Target, the ribonuclease VapC from Solirubrobacterales: MKRLLFDTNVFVYAMGRPHPLREPCIALLEDLVRSELHGEVSADLLQEFCHQRHRQTRDRARAAADARDLADIVTVHDVTRADAHMGLDLYAESARLDPTDALFAATALRRGIDTIISADRAFEGIPGLRRVDPLDEPAVAALRDL

Starting design, a 70-residue minibinder: RREFDRILKELRPIAEPAARRYLRENGIDDDEDNFYNVYDSYYLSLAREARKLYDEVGSEDEVIEYFRSQ

Structure prediction before any mutation:
Amino acid sequence: MKRLLFDTNVFVYAMGRPHPLREPCIALLEDLVRSELHGEVSADLLQEFCHQRHRQTRDRARAAADARDLADIVTVHDVTRADAHMGLDLYAESARLDPTDALFAATALRRGIDTIISADRAFEGIPGLRRVDPLDEPAVAALRDL
Amino acid sequence: RREFDRILKELRPIAEPAARRYLRENGIDDDEDNFYNVYDSYYLSLAREARKLYDEVGSEDEVIEYFRSQ
């Protein structure tokens, strides 16, 4: 099964209030639950997701529980020093990546993962890494076949 | 995907009344934002549980029966 790195925004859009990205991101989350897609994340995604869920719910216990449940659905990678160093190199060379996005890109590249699922166009133009937009239904459908 | 779809469909009608009850019991207004914030947590938790149970028993029908008995 093809390895896919997931950005935080997919899971944030899947949770809470209606948004045009909600249903596509729920479908991706359900694909992960079905094992139709194989999803991988950097461990610091769990903290970011917990933070965003707390902002939405103002409920610390719920935010932590949501992040723990997500961690049981995806593969969670430790953040290594090598990941951090490559992330800083990507950040320094990019006009658009923030430090967290750069770390996610490094996490993918260092593990031979060539695809990131993200609504953020900041991931476009990174050598060796393709962004798949959750709204791109044909691209998402093609991933289920790999 | 089709294999697990029946299970996921069973989870939604469980998550909805659970979320409504949580809001009521905790004195939280049952508006759209509050509902989805709670409902999506319940659905995620149930989906995680369903995945784990299905991996253990290998039977869509047994998983559905489990959730219907709750």

The site on the target combined a hydrophobic patch (M15, L29, V33) with a loop (G16 to P18) and a charged rim, including R22, E30, R34, R53, R62, D66, D69 and D72. The binder laid its second helix across this site, while its N-terminal loop and first helix met target E30, V33 and R34. All structures and effects described here came from a prediction model, and real binding may differ. Each step mutated the parent, the best binder up to that point.

The first step combined Y22→K, N37→T and A47→E. Binder Y22 had grazed target D59 and R62, N37 had hydrogen-bonded to target R53 and Q56, and A47 had rested against target V33. Carrying these mutations, the binder was predicted to attach far less firmly. Its position on the target could not be modelled reliably, so the new contacts were unknown. A charge beside V33 or the loss of the N37 amide could have been responsible.

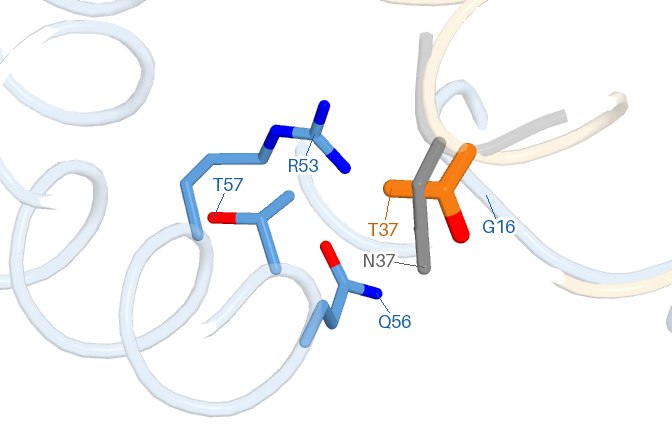
N37→T near target R53, Q56 and T57, with the variant laid onto the parent's pose (old side chain gray, new orange, target residues blue). Throughout, dashed lines are the polar contacts of just the one model drawn; the text follows the consensus of the predictions, so the two can differ.

Next came E32→L, D40→N and S45→D. Binder E32 had touched target P18, and S45 had brushed target D69. D40 had engaged target M15 and the G16 backbone and formed a salt bridge with R22. Introduced into the parent, the set produced a predicted loss in binding. L32 still met P18, but N40 offered R22 only a hydrogen bond, and D45 placed an acid beside D69. Either electrostatic change could have been costly.

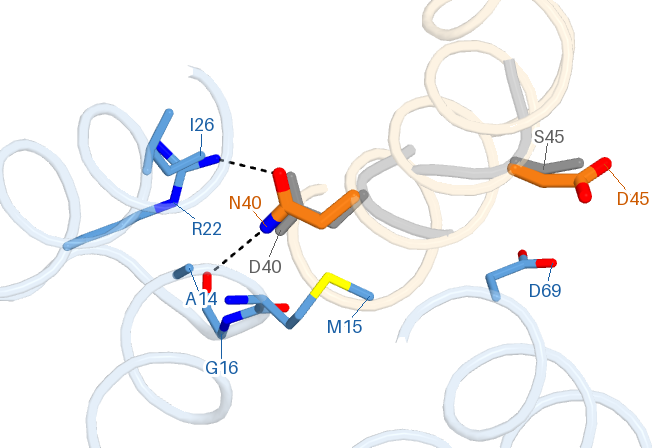
D40→N and S45→D with target M15, G16, R22 and D69.

D33→N neutralized a second-helix aspartate that had formed a salt bridge with target R17. With this mutation, the modelled binder held the target about as firmly. N33 still lay against R17, suggesting that the charge pair added little. The starting design remained the parent.

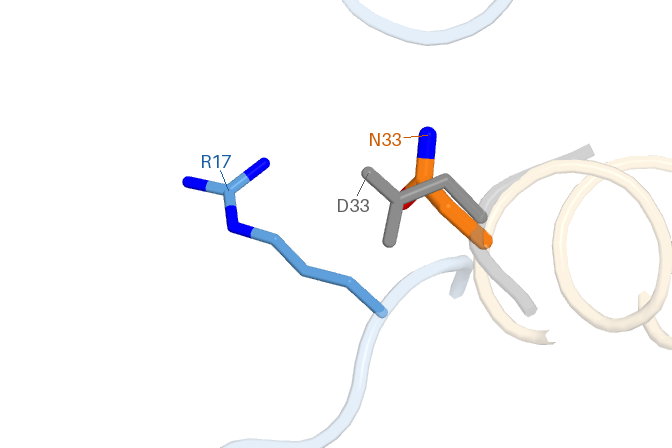
D33→N beside target R17.

R1→H and F4→Y altered the N-terminal loop, where R1 had skimmed target R34 and E36 and F4 had leaned on target V33 and R34. Carrying both, the binder was expected to attach much less firmly. Both new residues kept the same neighbours, so the contacts did not explain the drop. A hydroxyl may be awkward near V33, but the tyrosine was not tested alone.

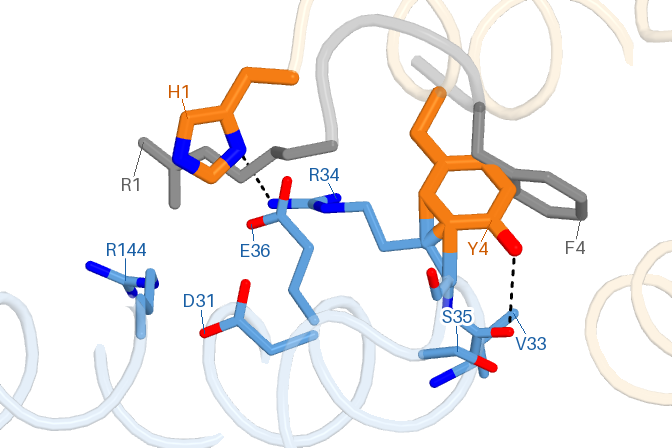
F4→Y and R1→H with target V33, R34 and E36.

D40→Y, L44→I and R48→E changed the middle of the second helix. D40 had paired with target R22, L44 had contacted target M15, L29, D66 and D69, and R48 had formed salt bridges with target D69 and D72. Together they produced no net change in predicted binding and were not retained. Y40 lay against target R22 and I26 and hydrogen-bonded to E23, I44 kept M15 and L29, and E48 faced like charges. New contacts, including binder N34 and N37 with target R17, may have offset the lost salt bridges.

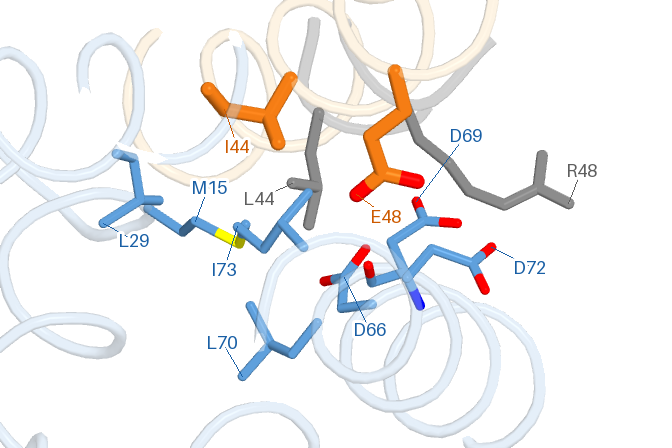
R48→E and L44→I with target M15, L29, D69 and D72.

R1→L was paired with D5→E. R1 had been only marginally in contact, whereas D5, in the first helix, had formed a salt bridge with target R34. With the pair, the binder was computed to hold the target about as firmly. L1 made no lasting contact and E5 only grazed R34, so this salt bridge appeared dispensable. The parent was unchanged.

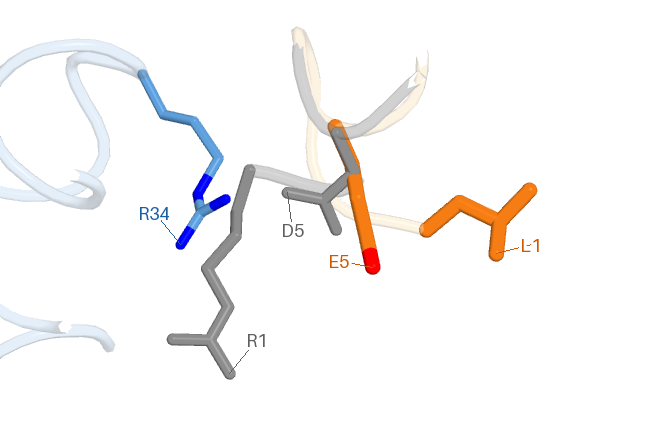
R1→L and D5→E near target R34, with the parent laid onto the new pose.

A47→M lengthened a second-helix residue that had touched only target V33. Carrying it, the binder was predicted to attach more firmly. M47 reached target L29 as well, and binder S41 gained a hydrogen bond to target R62. The flexible, nonpolar side chain probably filled space over the hydrophobic patch that alanine had left empty, a setting that would also disfavor the earlier glutamate. This variant became the parent.

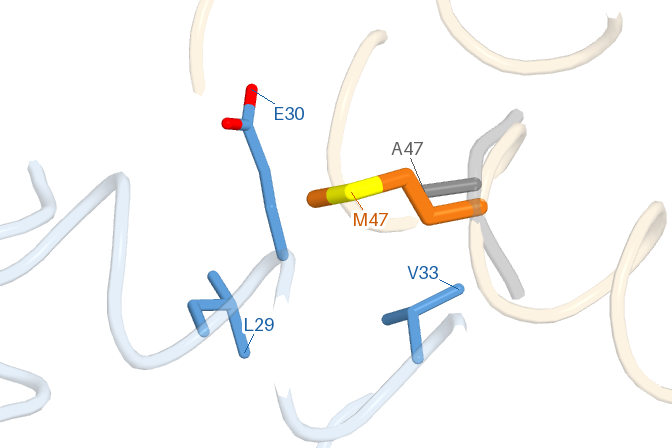
A47→M with target L29, E30 and V33.

R1→Q and P13→E followed. R1 had brushed target E36, and P13, in the first helix, had made no persistent contact. Introduced into the parent, they produced a predicted gain in binding, and both were carried forward. Neither new residue engaged the target, although binder R2 gained a salt bridge with target E36 and L8 a contact with target R34. The effect was presumably indirect, perhaps because a helix without proline is more regular.

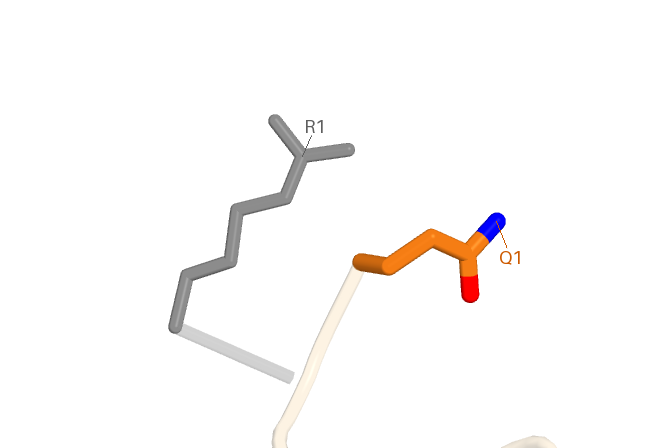
R1→Q, with the parent laid onto the new pose and no target residue close enough to draw.

D55→Q changed a second-helix residue that had stayed clear of the target. With it, the modelled binder held the target just as firmly. Q55 also stayed clear, while binder R51 shifted from hydrogen bonds with target V33 and S35 toward D72 and I73, apparently an even exchange. The mutation was not kept.

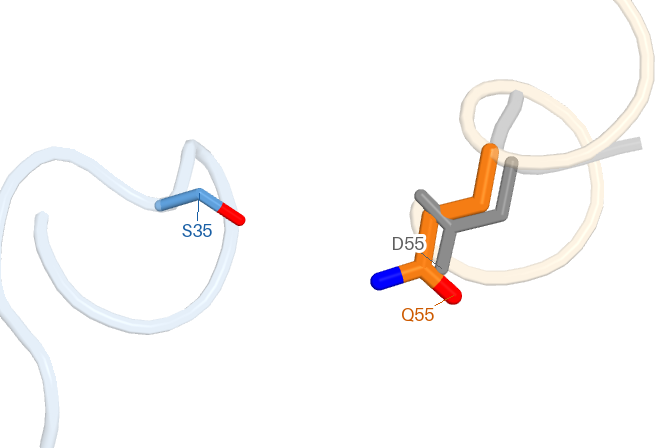
D55→Q near target S35.

L8→D replaced a first-helix leucine that had lain against target E30 and R34. Carrying it, the binder was predicted to attach far less firmly. D8 formed a salt bridge with R34 but sat close to the like charge of E30, and binder F4 lost contact with target V33. Repulsion and the loss of nonpolar surface evidently outweighed the new ion pair.

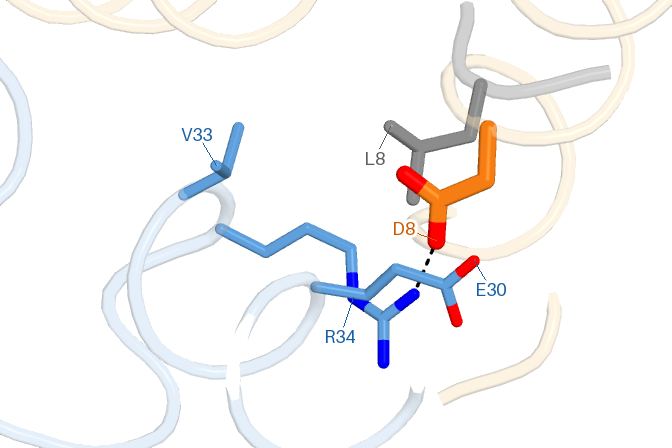
L8→D with target E30, V33 and R34.

D40→Y was then made alone, removing the aspartate that had bonded to target G16 and R22. Introduced into the parent, it produced a loss in computed binding. Y40 touched target M15 and I26 without replacing those polar bonds, and binder Y36 lost target G16 and P18. The bulky ring probably fitted poorly beside this loop. Its earlier neutral result may have depended on the accompanying mutations or the different parent.

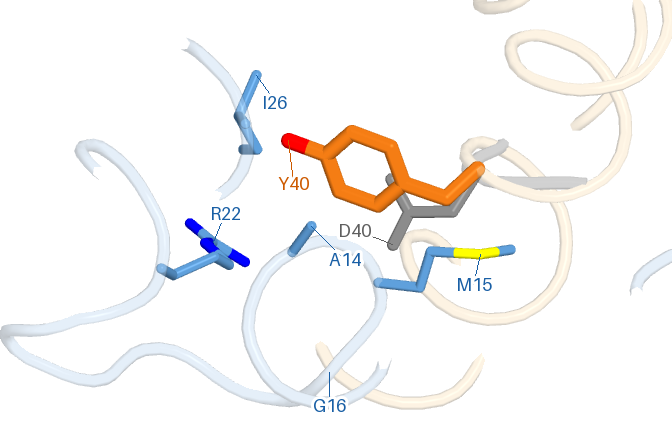
D40→Y with target M15, G16, R22 and I26.

Y36→F and S41→D were made together. Y36 had covered target G16, P18 and R22, and S41 had hydrogen-bonded to target R53 and D66 while lying against R62. With these, the binder was expected to hold the target less firmly. F36 traded G16 for R17, and D41 formed salt bridges with R53 and R62 but approached the acidic D66. A hydroxyl, which both donates and accepts hydrogen bonds, may suit this mixed-charge cluster better, although the two effects were not separated.

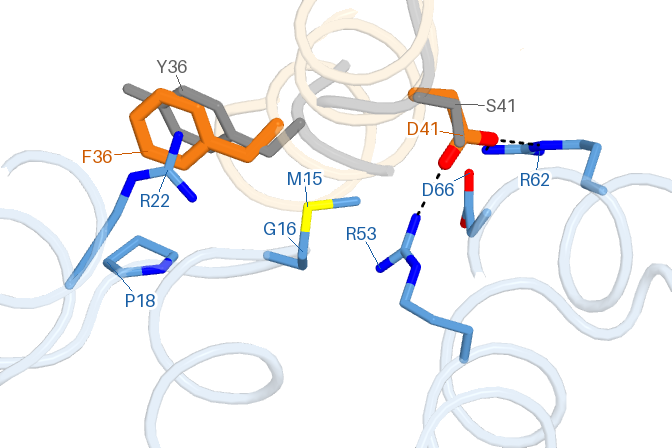
S41→D and Y36→F with target P18, R22, R53, R62 and D66.

R2→A was combined with L8→F. R2 had formed salt bridges with target D31 and E36 while close to the like charges of R34 and R144, and L8 had contacted target E30 and R34. Carrying both, the binder was predicted to attach with about equal firmness, and the parent stood. A2 lost contact, whereas F8 extended to target V33, and the binder backbone at Q1 and E3 bonded to R34. The changes may have cancelled, or each may have mattered little.

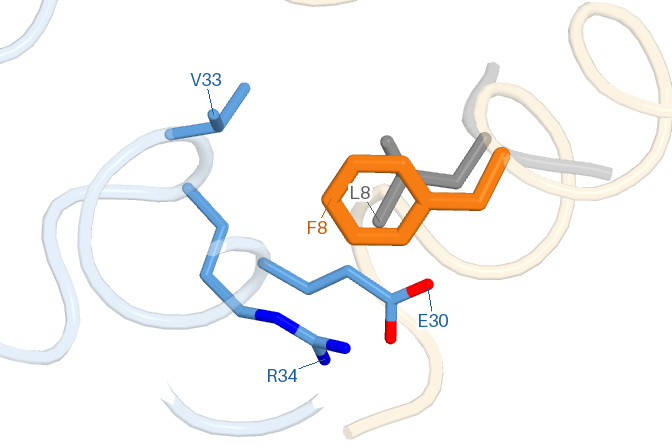
L8→F with target E30, V33 and R34.

R51→K altered a second-helix arginine that had rested on target V33 and hydrogen-bonded to its backbone and to S35. It produced no net change in predicted binding and was not adopted. K51 gave up the backbone bond but kept V33 and S35 and reached target I73, so a long basic side chain seemed sufficient.

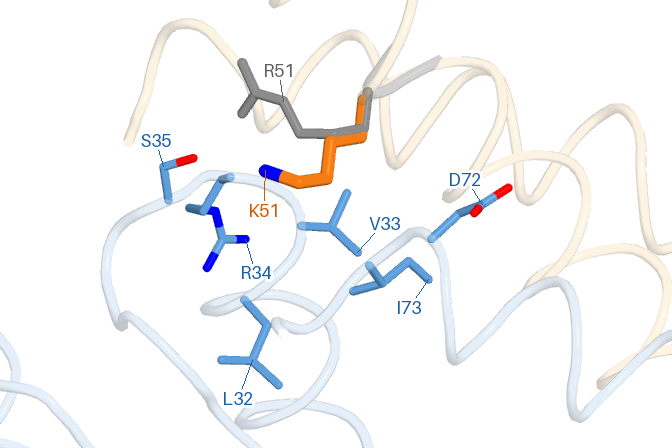
R51→K with target V33, S35 and I73.

R51→K was repeated alongside K52→R. R51 had engaged target V33 and S35, and K52 had formed a salt bridge with target D72. With both, the modelled binder held the target about as firmly, leaving the parent in place. K51 retained V33 and S35, while R52 made no stable contact, implying that the bridge from position 52 contributed little.

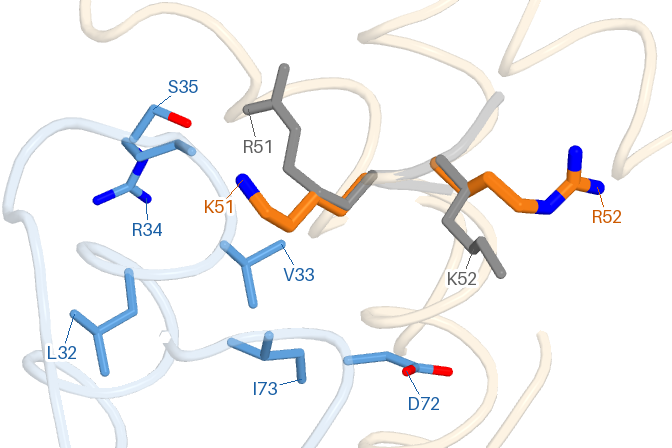
R51→K and K52→R with target V33, S35 and D72.

E3→D, L8→E and D40→N came next. E3 had skimmed target R34, L8 had lain against target E30 and R34, and D40 had paired with target R22. Carrying all three, the binder was predicted to attach much less firmly. D3 lost contact, E8 bridged to R34 but crowded the like charge of E30, and N40 again had only a hydrogen bond to R22. The acid at position 8 was a likely contributor, given the result of L8→D alone.

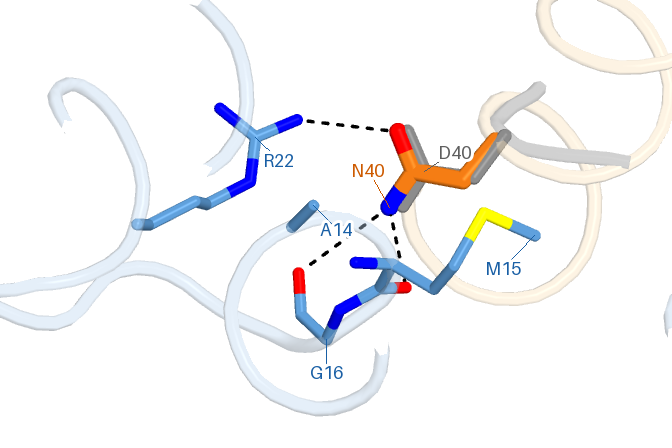
D40→N with target M15, G16 and R22.

F4→L, N37→T and Y43→R were introduced together. F4 had leaned on target V33 and R34, N37 had bonded to target R53 and Q56, and Y43 had hydrogen-bonded to target E30. The set produced a predicted loss in binding. L4 only just reached its neighbours, T37 lost the bond to Q56, and R43 formed a salt bridge with E30 but neared the positive charge of target R22. Each change offered a plausible cost.

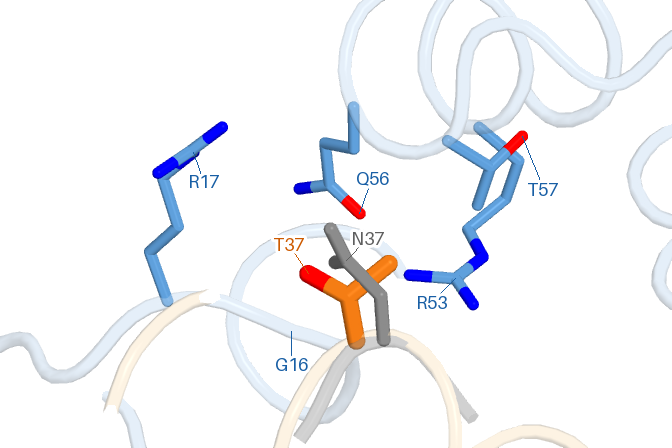
N37→T with target R53, Q56 and T57.

E3→P, L8→F and Y36→L formed another step. E3 had grazed target R34, L8 had contacted target E30 and R34, and Y36 had covered target G16, P18 and R22. With these, the binder was predicted to hold the target more firmly, and it became the parent. The P3 backbone hydrogen-bonded to R34, F8 added target V33, and L36 kept P18 and R22. Proline may have steadied the loop while phenylalanine broadened the nonpolar contact, but no mutation could be credited alone.

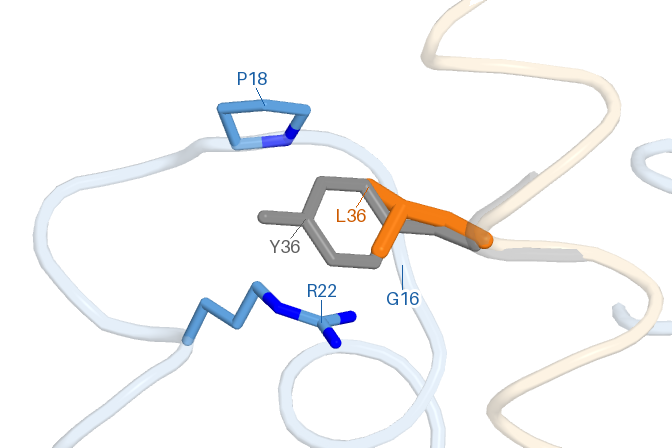
Y36→L with target G16, P18 and R22.

R51→K was made again in this parent, where R51 still engaged target V33 and S35. Carrying it, the binder was expected to attach with about equal firmness. K51 lost those hydrogen bonds but lay against target V33 and I73, again suggesting that the exact bonds mattered little. Arginine was retained.

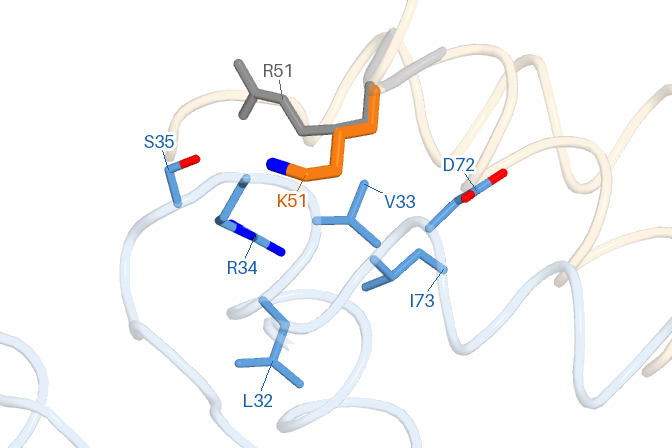
R51→K with target V33, S35, D72 and I73.

The best design overall carried R1→Q, E3→P, L8→F, P13→E, Y36→L and A47→M. It was predicted to bind far better than the starting design, with a confidently modelled interface.

Final design: QRPFDRIFKELREIAEPAARRYLRENGIDDDEDNFLNVYDSYYLSLMREARKLYDEVGSEDEVIEYFRSQ

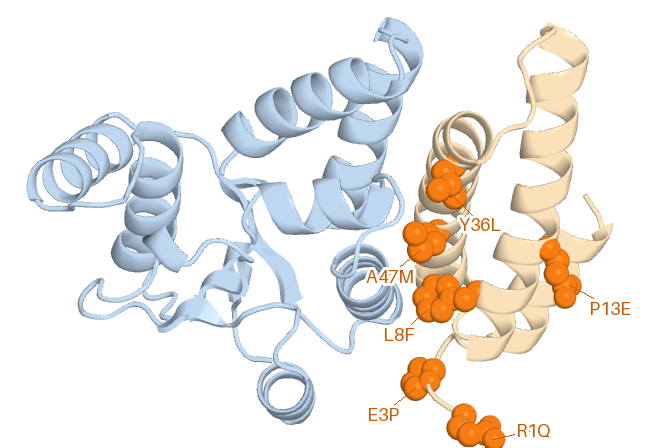
The final complex, with the target pale blue, the binder pale orange and side chains that differ from the start shown as orange spheres.

Overall, the predictions favored nonpolar coverage of target M15, L29 and V33, edged by well-matched polar groups. Methionine at binder position 47 had the most direct support, alongside an aliphatic residue at 44, phenylalanine at 4, and leucine or phenylalanine at 8. On the polar side, the favored designs kept D40 against target R22, N37 against target R53 and Q56, S41 among target R53, R62 and D66, and Y43 against target E30, though of these only position 40 was tested alone. R48 paired with target D69 and D72, but its reversal was tolerated in one combination. Binder positions 33, 51 and 55 accepted conservative changes, and the best design had proline in the N-terminal loop rather than the first helix.

The predictions argued most strongly against an acid at binder position 8, and also against tyrosine alone at 40. Tyrosine or leucine at 4, threonine at 37, asparagine at 40 and glutamate at 47 appeared only in combinations predicted to bind less well. New salt bridges that also brought a like charge close, as at positions 8, 41 and 43, never accompanied a predicted gain.